# A minibinder against a RidA family protein

The target is a RidA family protein from Pseudomonadota, or possibly one domain of it: MRKKADASFEDQTRLVLQNIDACLAGAGVSRQHLVSVRVYVTDMNQWPTFNKIYGEWIGDFRPSRAVAGVAELHYGFALEVEAMALAPQA

The starting design is a 91-residue minibinder: MLRFARLKELEDGNLVLVILRYRITPKGVRIYSIEIIYHDKKTGNWQNIPYEGGNPEKVKPPDPVDASPELIEKIIKIGEEIAKEMIKEIQ

Backbone model:
């Protein structure tokens, strides 16, 4: 079985976003509660590809975003995404 | 990498969110980034405020900030005060 790092950038992007959905669901929130998304990529030429997939995924919600190019990620991954969500106030 | 976030509601109902990214090292706390994020209640948008201490790496392409330069400066000052307090708390 191939490592996830051997997958295409598109496949890695979709998997990372799926993992975020799972984490959000586990915390009882959803994409609408996202406030911040930070993306690390090893190849900034892939940013347009990420942005297309991300736009389909996020829809009309507008969390803050930041992107940085990095030399290397763990296990040879092409990207990493950090997300923060805010639970509804009481 | 450790993260610490604090949310403040302003008098007009808009929000300022400060996120610290840091590590605890044998020599003490090492701050890696400070993000200042503004929530405009009217639009529901979360906006990463341009702040050199918060984004040490070059960002491409950032989402545009829909705020006057005067408002951005005010939010930065508020965010910096919040960050100072947060940093004291983790030391």
């Amino acid at each position: 079985m191939r490592k996830k790092a051997d997958a295409s950038f598109e496949d890695q992007t979709r998997l990372v976003l799926q993992n975020i959905d799972a984490c959000l669901a586990g915390a009882g929130v959803s994409r609408q509660h996202l406030v911040s998304v930070r993306v690390y990529v090893t190849d900034m030429n892939q940013w347009p590809t990420f942005n297309k997939i991300y736009g389909e995924w996020i829809g009309d919600f507008r969390p803050s975003r930041a992107v940085a190019g990095v030399a290397e990620l763990h296990y040879g991954f092409a990207l990493e995404v950090e997300a923060m969500a805010l639970a509804p106030q009481a | 990498m450790l993260r610490f976030a604090r949310l403040k509601e302003l008098e007009d109902g808009n929000l300022v969110l400060v996120i610290l990214r840091y590590r605890i090292t044998p020599k003490g706390v090492r701050i890696y980034s400070i993000e200042i994020i503004y929530h405009d209640k009217k639009t529901g948008n979360w906006q990463n405020i341009p702040y050199e201490g918060g984004n040490p790496e070059k960002v491409k392409p950032p989402d545009p900030v829909d705020a006057s330069p005067e408002l951005i400066e005010k939010i930065i000052k508020i965010g910096e005060e919040i960050a100072k307090e947060m940093i004291k708390e983790i030391q």

The site lies mainly on the target's strands. It includes a largely nonpolar patch (V35, P63, M84, L86), neighbouring charges (R38, E82) and a stretch running from R62 to G69. At the start, binder A5, L7, L17, I19 and W46 cover the patch, R3 and R21 pair with target E82, and E35 pairs with target R38.

All structures and binding outcomes here are computational estimates, not measurements. Each variant is built on and compared with the reference, the best design up to that point.

## N55->H

Binder N55, in a loop, has no stable contact with the target. Once it becomes histidine, the binder is predicted to grip about as tightly as before. H55 only grazes target R38, and binder V59 leaves target A66, so the ring seems to add little. The starting design remains the reference.

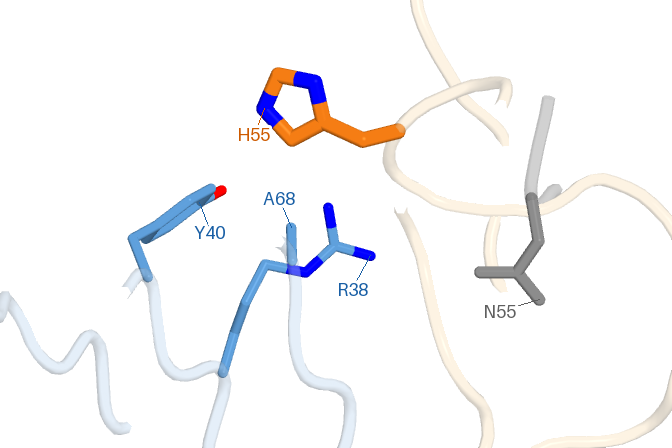
N55->H near target R38, Y40 and A68, with the old binder laid onto the new pose; close-ups show old side chains in gray, new ones in orange and target residues in blue. Only one of the repeated predictions is pictured each time, with dashes for its possible hydrogen bonds; the description keeps to bonds found in a majority of the models.

## K58->E + P61->Y

Binder K58, in a loop, brushes target V67 and A68, while P61, in strand 5, makes no lasting contact. Under these edits, predicted affinity moves upward. E58 forms a salt bridge with target R38 and a hydrogen bond to Y40. Binder Y61 and D63 gain backbone hydrogen bonds with target V67 and R65, respectively, and binder K60 settles against target R38.

Replacing proline frees a backbone NH, which may help the strands pair, and glutamate complements arginine. Either edit could be responsible, and both enter the reference.

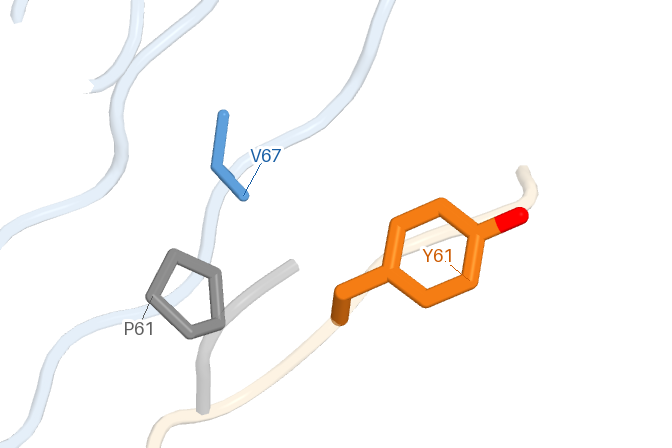
P61->Y beside target V67, with the old binder laid onto the new pose.

## W46->E + D63->Q

Binder W46, in strand 4, rests on target V35, P63, S64 and L86, with backbone hydrogen bonds to R62 and S64. Binder D63, in a loop, holds target R65 through its backbone and a salt bridge. When both edits are introduced, predicted binding declines sharply, and no reliable pose emerges. Placing a charge on the nonpolar patch and neutralizing an ion pair could each be costly. Neither edit is kept.

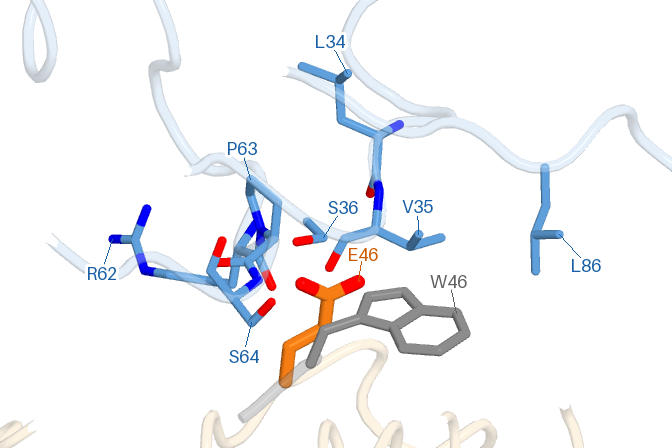
W46->E laid onto the earlier pose, among target V35, P63, S64 and L86.

## R21->L

Binder R21, in strand 2, lies against target R38 despite their like charges and forms a salt bridge with E82. The leucine variant's predicted engagement fades markedly. L21 hardly reaches target R38 and cannot pair with E82. Arginine's reach and ion pair apparently outweigh the nearby repulsion, and R21 stays.

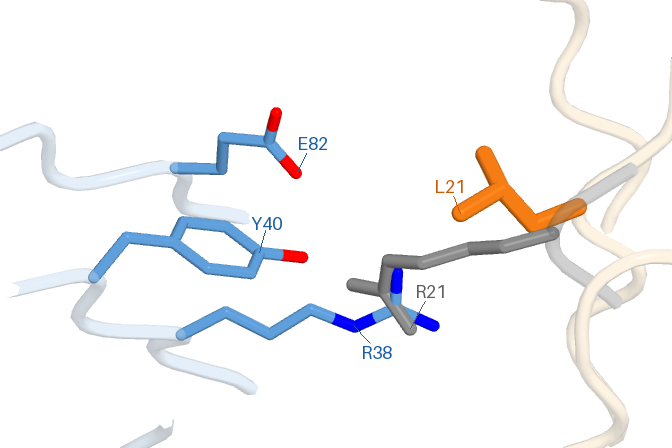
R21->L near target R38, Y40 and E82.

## L17->Y + E35->G

Binder L17, in strand 2, now lightly touches target V35 and M84, and E35, in strand 3, pairs with target R38. This variant loses much of its predicted affinity and has no dependable pose. Glycine removes the salt bridge and may loosen the strand, while tyrosine may crowd the patch. Both edits are dropped.

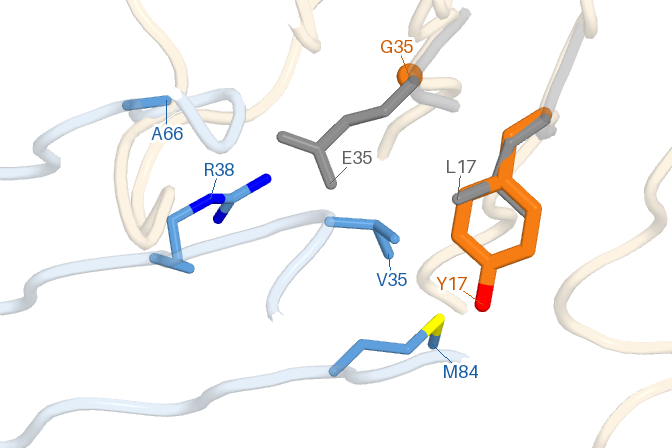
L17->Y + E35->G laid onto the earlier pose, near target V35, R38, A66 and M84.

## R21->Y

This edit puts an aromatic ring where binder R21 meets target R38 and E82. Once it is made, the modelled grip is far looser, and the binder's placement is uncertain. Tyrosine, like leucine, lacks the positive charge that E82 seems to favor. The reference is unchanged.

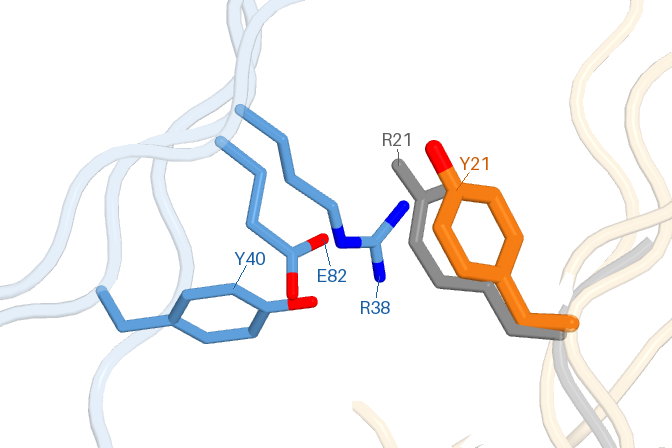
R21->Y near target R38, Y40 and E82.

## W46->F

Binder W46 spans the patch from target P63 to L86. Under the edit to phenylalanine, computed affinity moves downward. F46 keeps the backbone hydrogen bonds and the packing on target V35, P63 and S64, but misses L86. The larger indole probably covers this surface more fully, and W46 is retained.

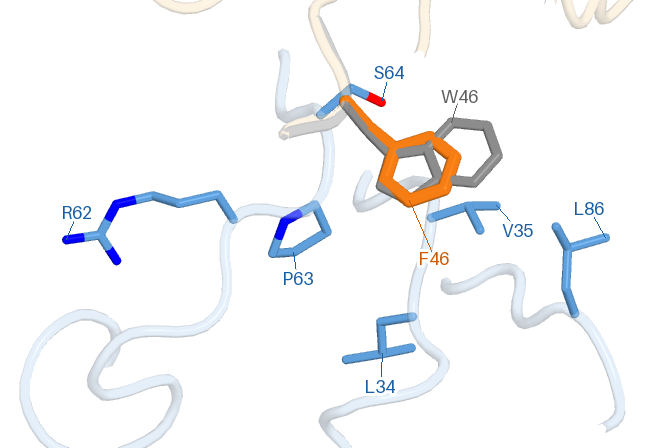
W46->F among target V35, R62, P63, S64 and L86.

## K60->L

Binder K60, in strand 5, leans on target R38, another close pair of positive charges. When leucine is introduced, predicted binding declines steeply, leaving no trustworthy pose. The contacts do not explain this, though they suggest that removing a like charge is no sure gain. K60 stays.

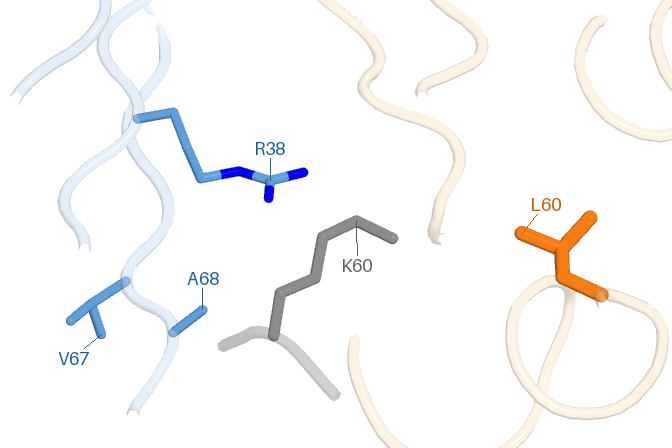
K60->L laid onto the earlier pose, near target R38, V67 and A68.

## P62->V

Binder P62, in strand 5, only skims target R65 and A66. The valine variant's predicted engagement intensifies. V62 packs against target A66, and its neighbours rearrange. Binder K60 moves from target R38 to M44 and gains a backbone hydrogen bond with V67. Binder E58 loses its salt bridge but bonds to the backbone of target G69.

Valine favors extended structure and probably lets the strands pair over a longer stretch. This variant becomes the reference.

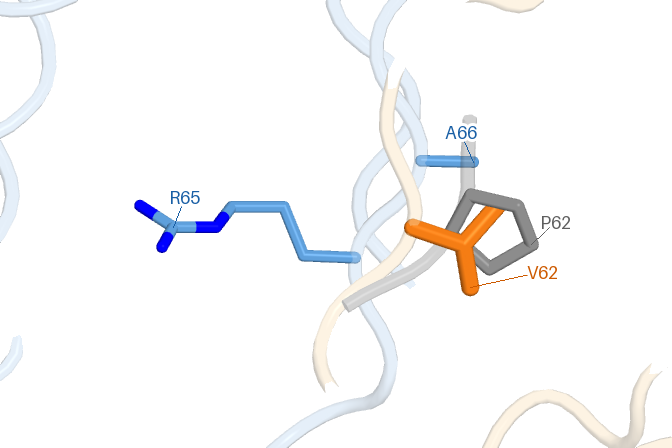
P62->V beside target R65 and A66.

## A5->V + E35->M

Binder A5, in strand 1, sits on target M84, and E35 offsets the charge of target R38. The variant is predicted to lose a great deal of affinity. V5 still meets target M84, but M35 only brushes S36 and R38. The missing salt bridge is a plausible cause, although valine's added bulk may contribute. Neither edit is carried forward.

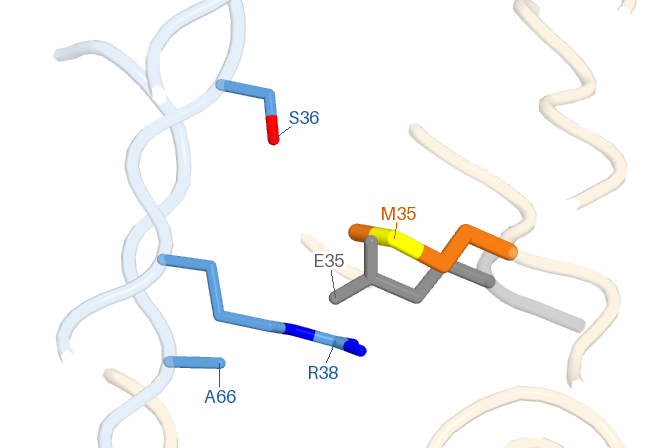
E35->M near target S36, R38 and A66.

## R3->N + E58->Q

Binder R3, in strand 1, pairs with target E82, while E58 rests on target A68 and bonds to the G69 backbone. Once both edits are made, the binder is expected to grip far more loosely. Q58 preserves those contacts, whereas N3 has no steady partner. This points toward the lost ion pair without isolating it. The reference stands.

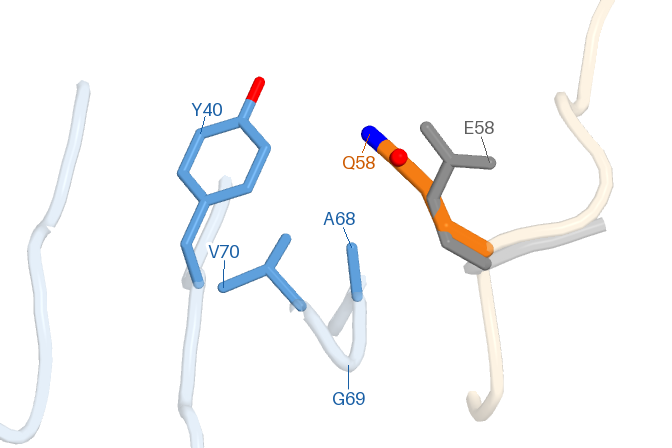
E58->Q near target Y40, A68, G69 and V70.

## R3->N + S33->Y

Here the edit at binder R3, a partner of target E82, accompanies one at S33, which barely reaches target R38 from strand 3. Under this pair, predicted affinity moves far downward. Y33 packs on target R38 and hydrogen-bonds to Y40, but N3 again loses E82. The new contacts may fail to repay that loss, or the ring may bring its own strain. Both edits are discarded.

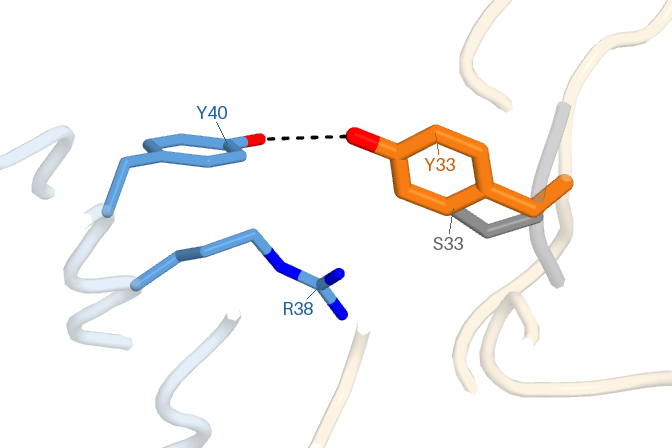
S33->Y beside target R38 and Y40.

## R21->K + N48->L

Binder R21 meets target R38 and E82, and N48, in strand 4, grazes target S64 and A66. When these edits are introduced, modelled binding declines. K21 keeps the salt bridge but no longer packs on target R38, and L48 remains marginal. Binder E58 and V62 also lose their holds on target G69 and A66.

Arginine's flat guanidinium may offer packing that lysine cannot, though L48 could share the cost. The reference is kept.

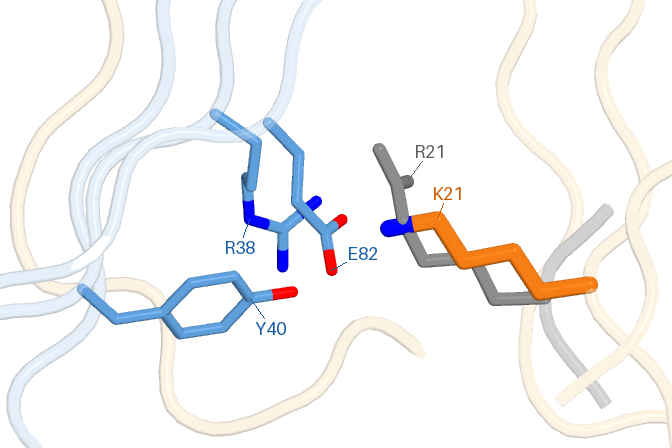
R21->K near target R38, Y40 and E82.

## K27->E + A67->V

Binder K27 and A67 lie in loops, neither in steady contact with the target. This variant's computed engagement intensifies. The new residues also stay clear of the target, while binder R3 adds packing against target E82. The contacts do not reveal how the edits act. Both join the reference.

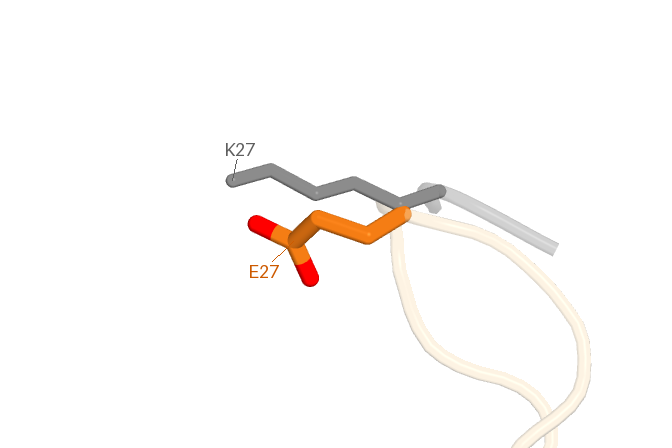
K27->E, with no target residue close enough to draw.

## I37->M + Y61->F

Binder I37, in strand 3, rests on target S64. Binder Y61 now packs on target W47 and V67 and bonds to the V67 backbone. The variant loses substantial predicted affinity. M37 shifts to target S36, and F61 shifts to A66, giving up its backbone bond. Binder R3, A5 and R21 lose packing too, suggesting that the whole interface slips. Either edit might cause this, and neither is kept.

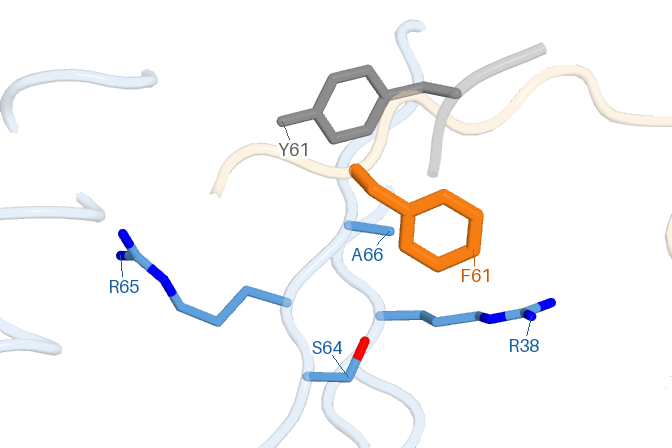
Y61->F near target R38, S64, R65 and A66, with the old binder laid onto the new pose.

## R3->N + L7->K

In strand 1, binder R3 packs and pairs with target E82, and L7 lies on target L86. Once both are replaced, the predicted grip is much looser. N3 scarcely touches target E82, while K7 still packs on L86 but brings charge to a nonpolar spot. Every variant with N3 suffers a large predicted loss, which implicates it, although it never appears alone. The reference is unchanged.

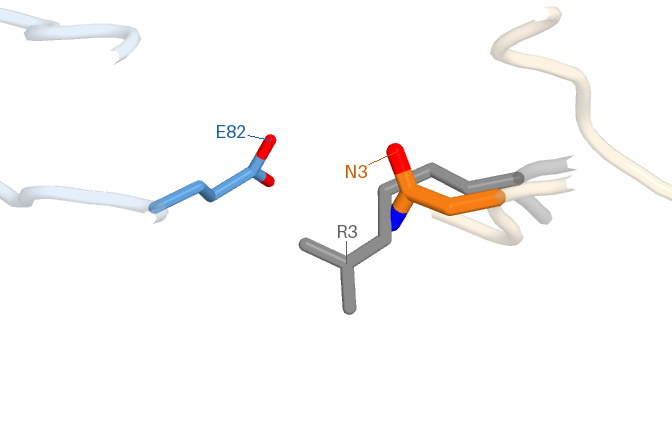
R3->N near target E82.

## What the target wants from a binder

The best design carries K27->E + K58->E + P61->Y + P62->V + A67->V: MLRFARLKELEDGNLVLVILRYRITPEGVRIYSIEIIYHDKKTGNWQNIPYEGGNPEEVKYVDPVDVSPELIEKIIKIGEEIAKEMIKEIQ

Its interface is modelled with confidence, and its predicted binding is far stronger than that of the starting design.

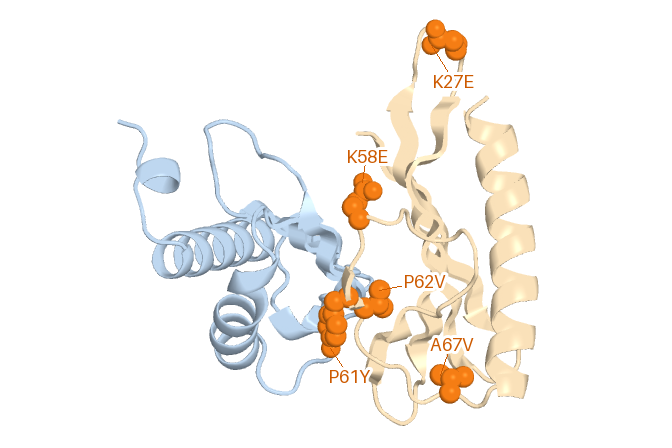
The final complex, with the target in pale blue, the binder in pale orange and side chains that differ from the start as orange spheres.

On the nonpolar patch, the predictions favor tryptophan at binder position 46, large enough to reach target L86. Binder A5, L7, L17 and I19 complete that cover, with I37 nearby on target S64, though none is tested alone.

At the charged residues, they favor arginines at binder positions 3 and 21 for target E82, glutamate at 35 for target R38, and aspartate at 63 for target R65. The evidence is most direct for position 21.

Along target R65 to G69, they favor a binder segment able to pair backbone to backbone, with K60 on target M44, Y61 on W47 and V67, and V62 on A66.

The predictions argue against prolines in that segment, a smaller ring at binder position 46, leucine at 60, and giving up the salt bridges to target E82 or the one from binder E35, even when other contacts appear in exchange.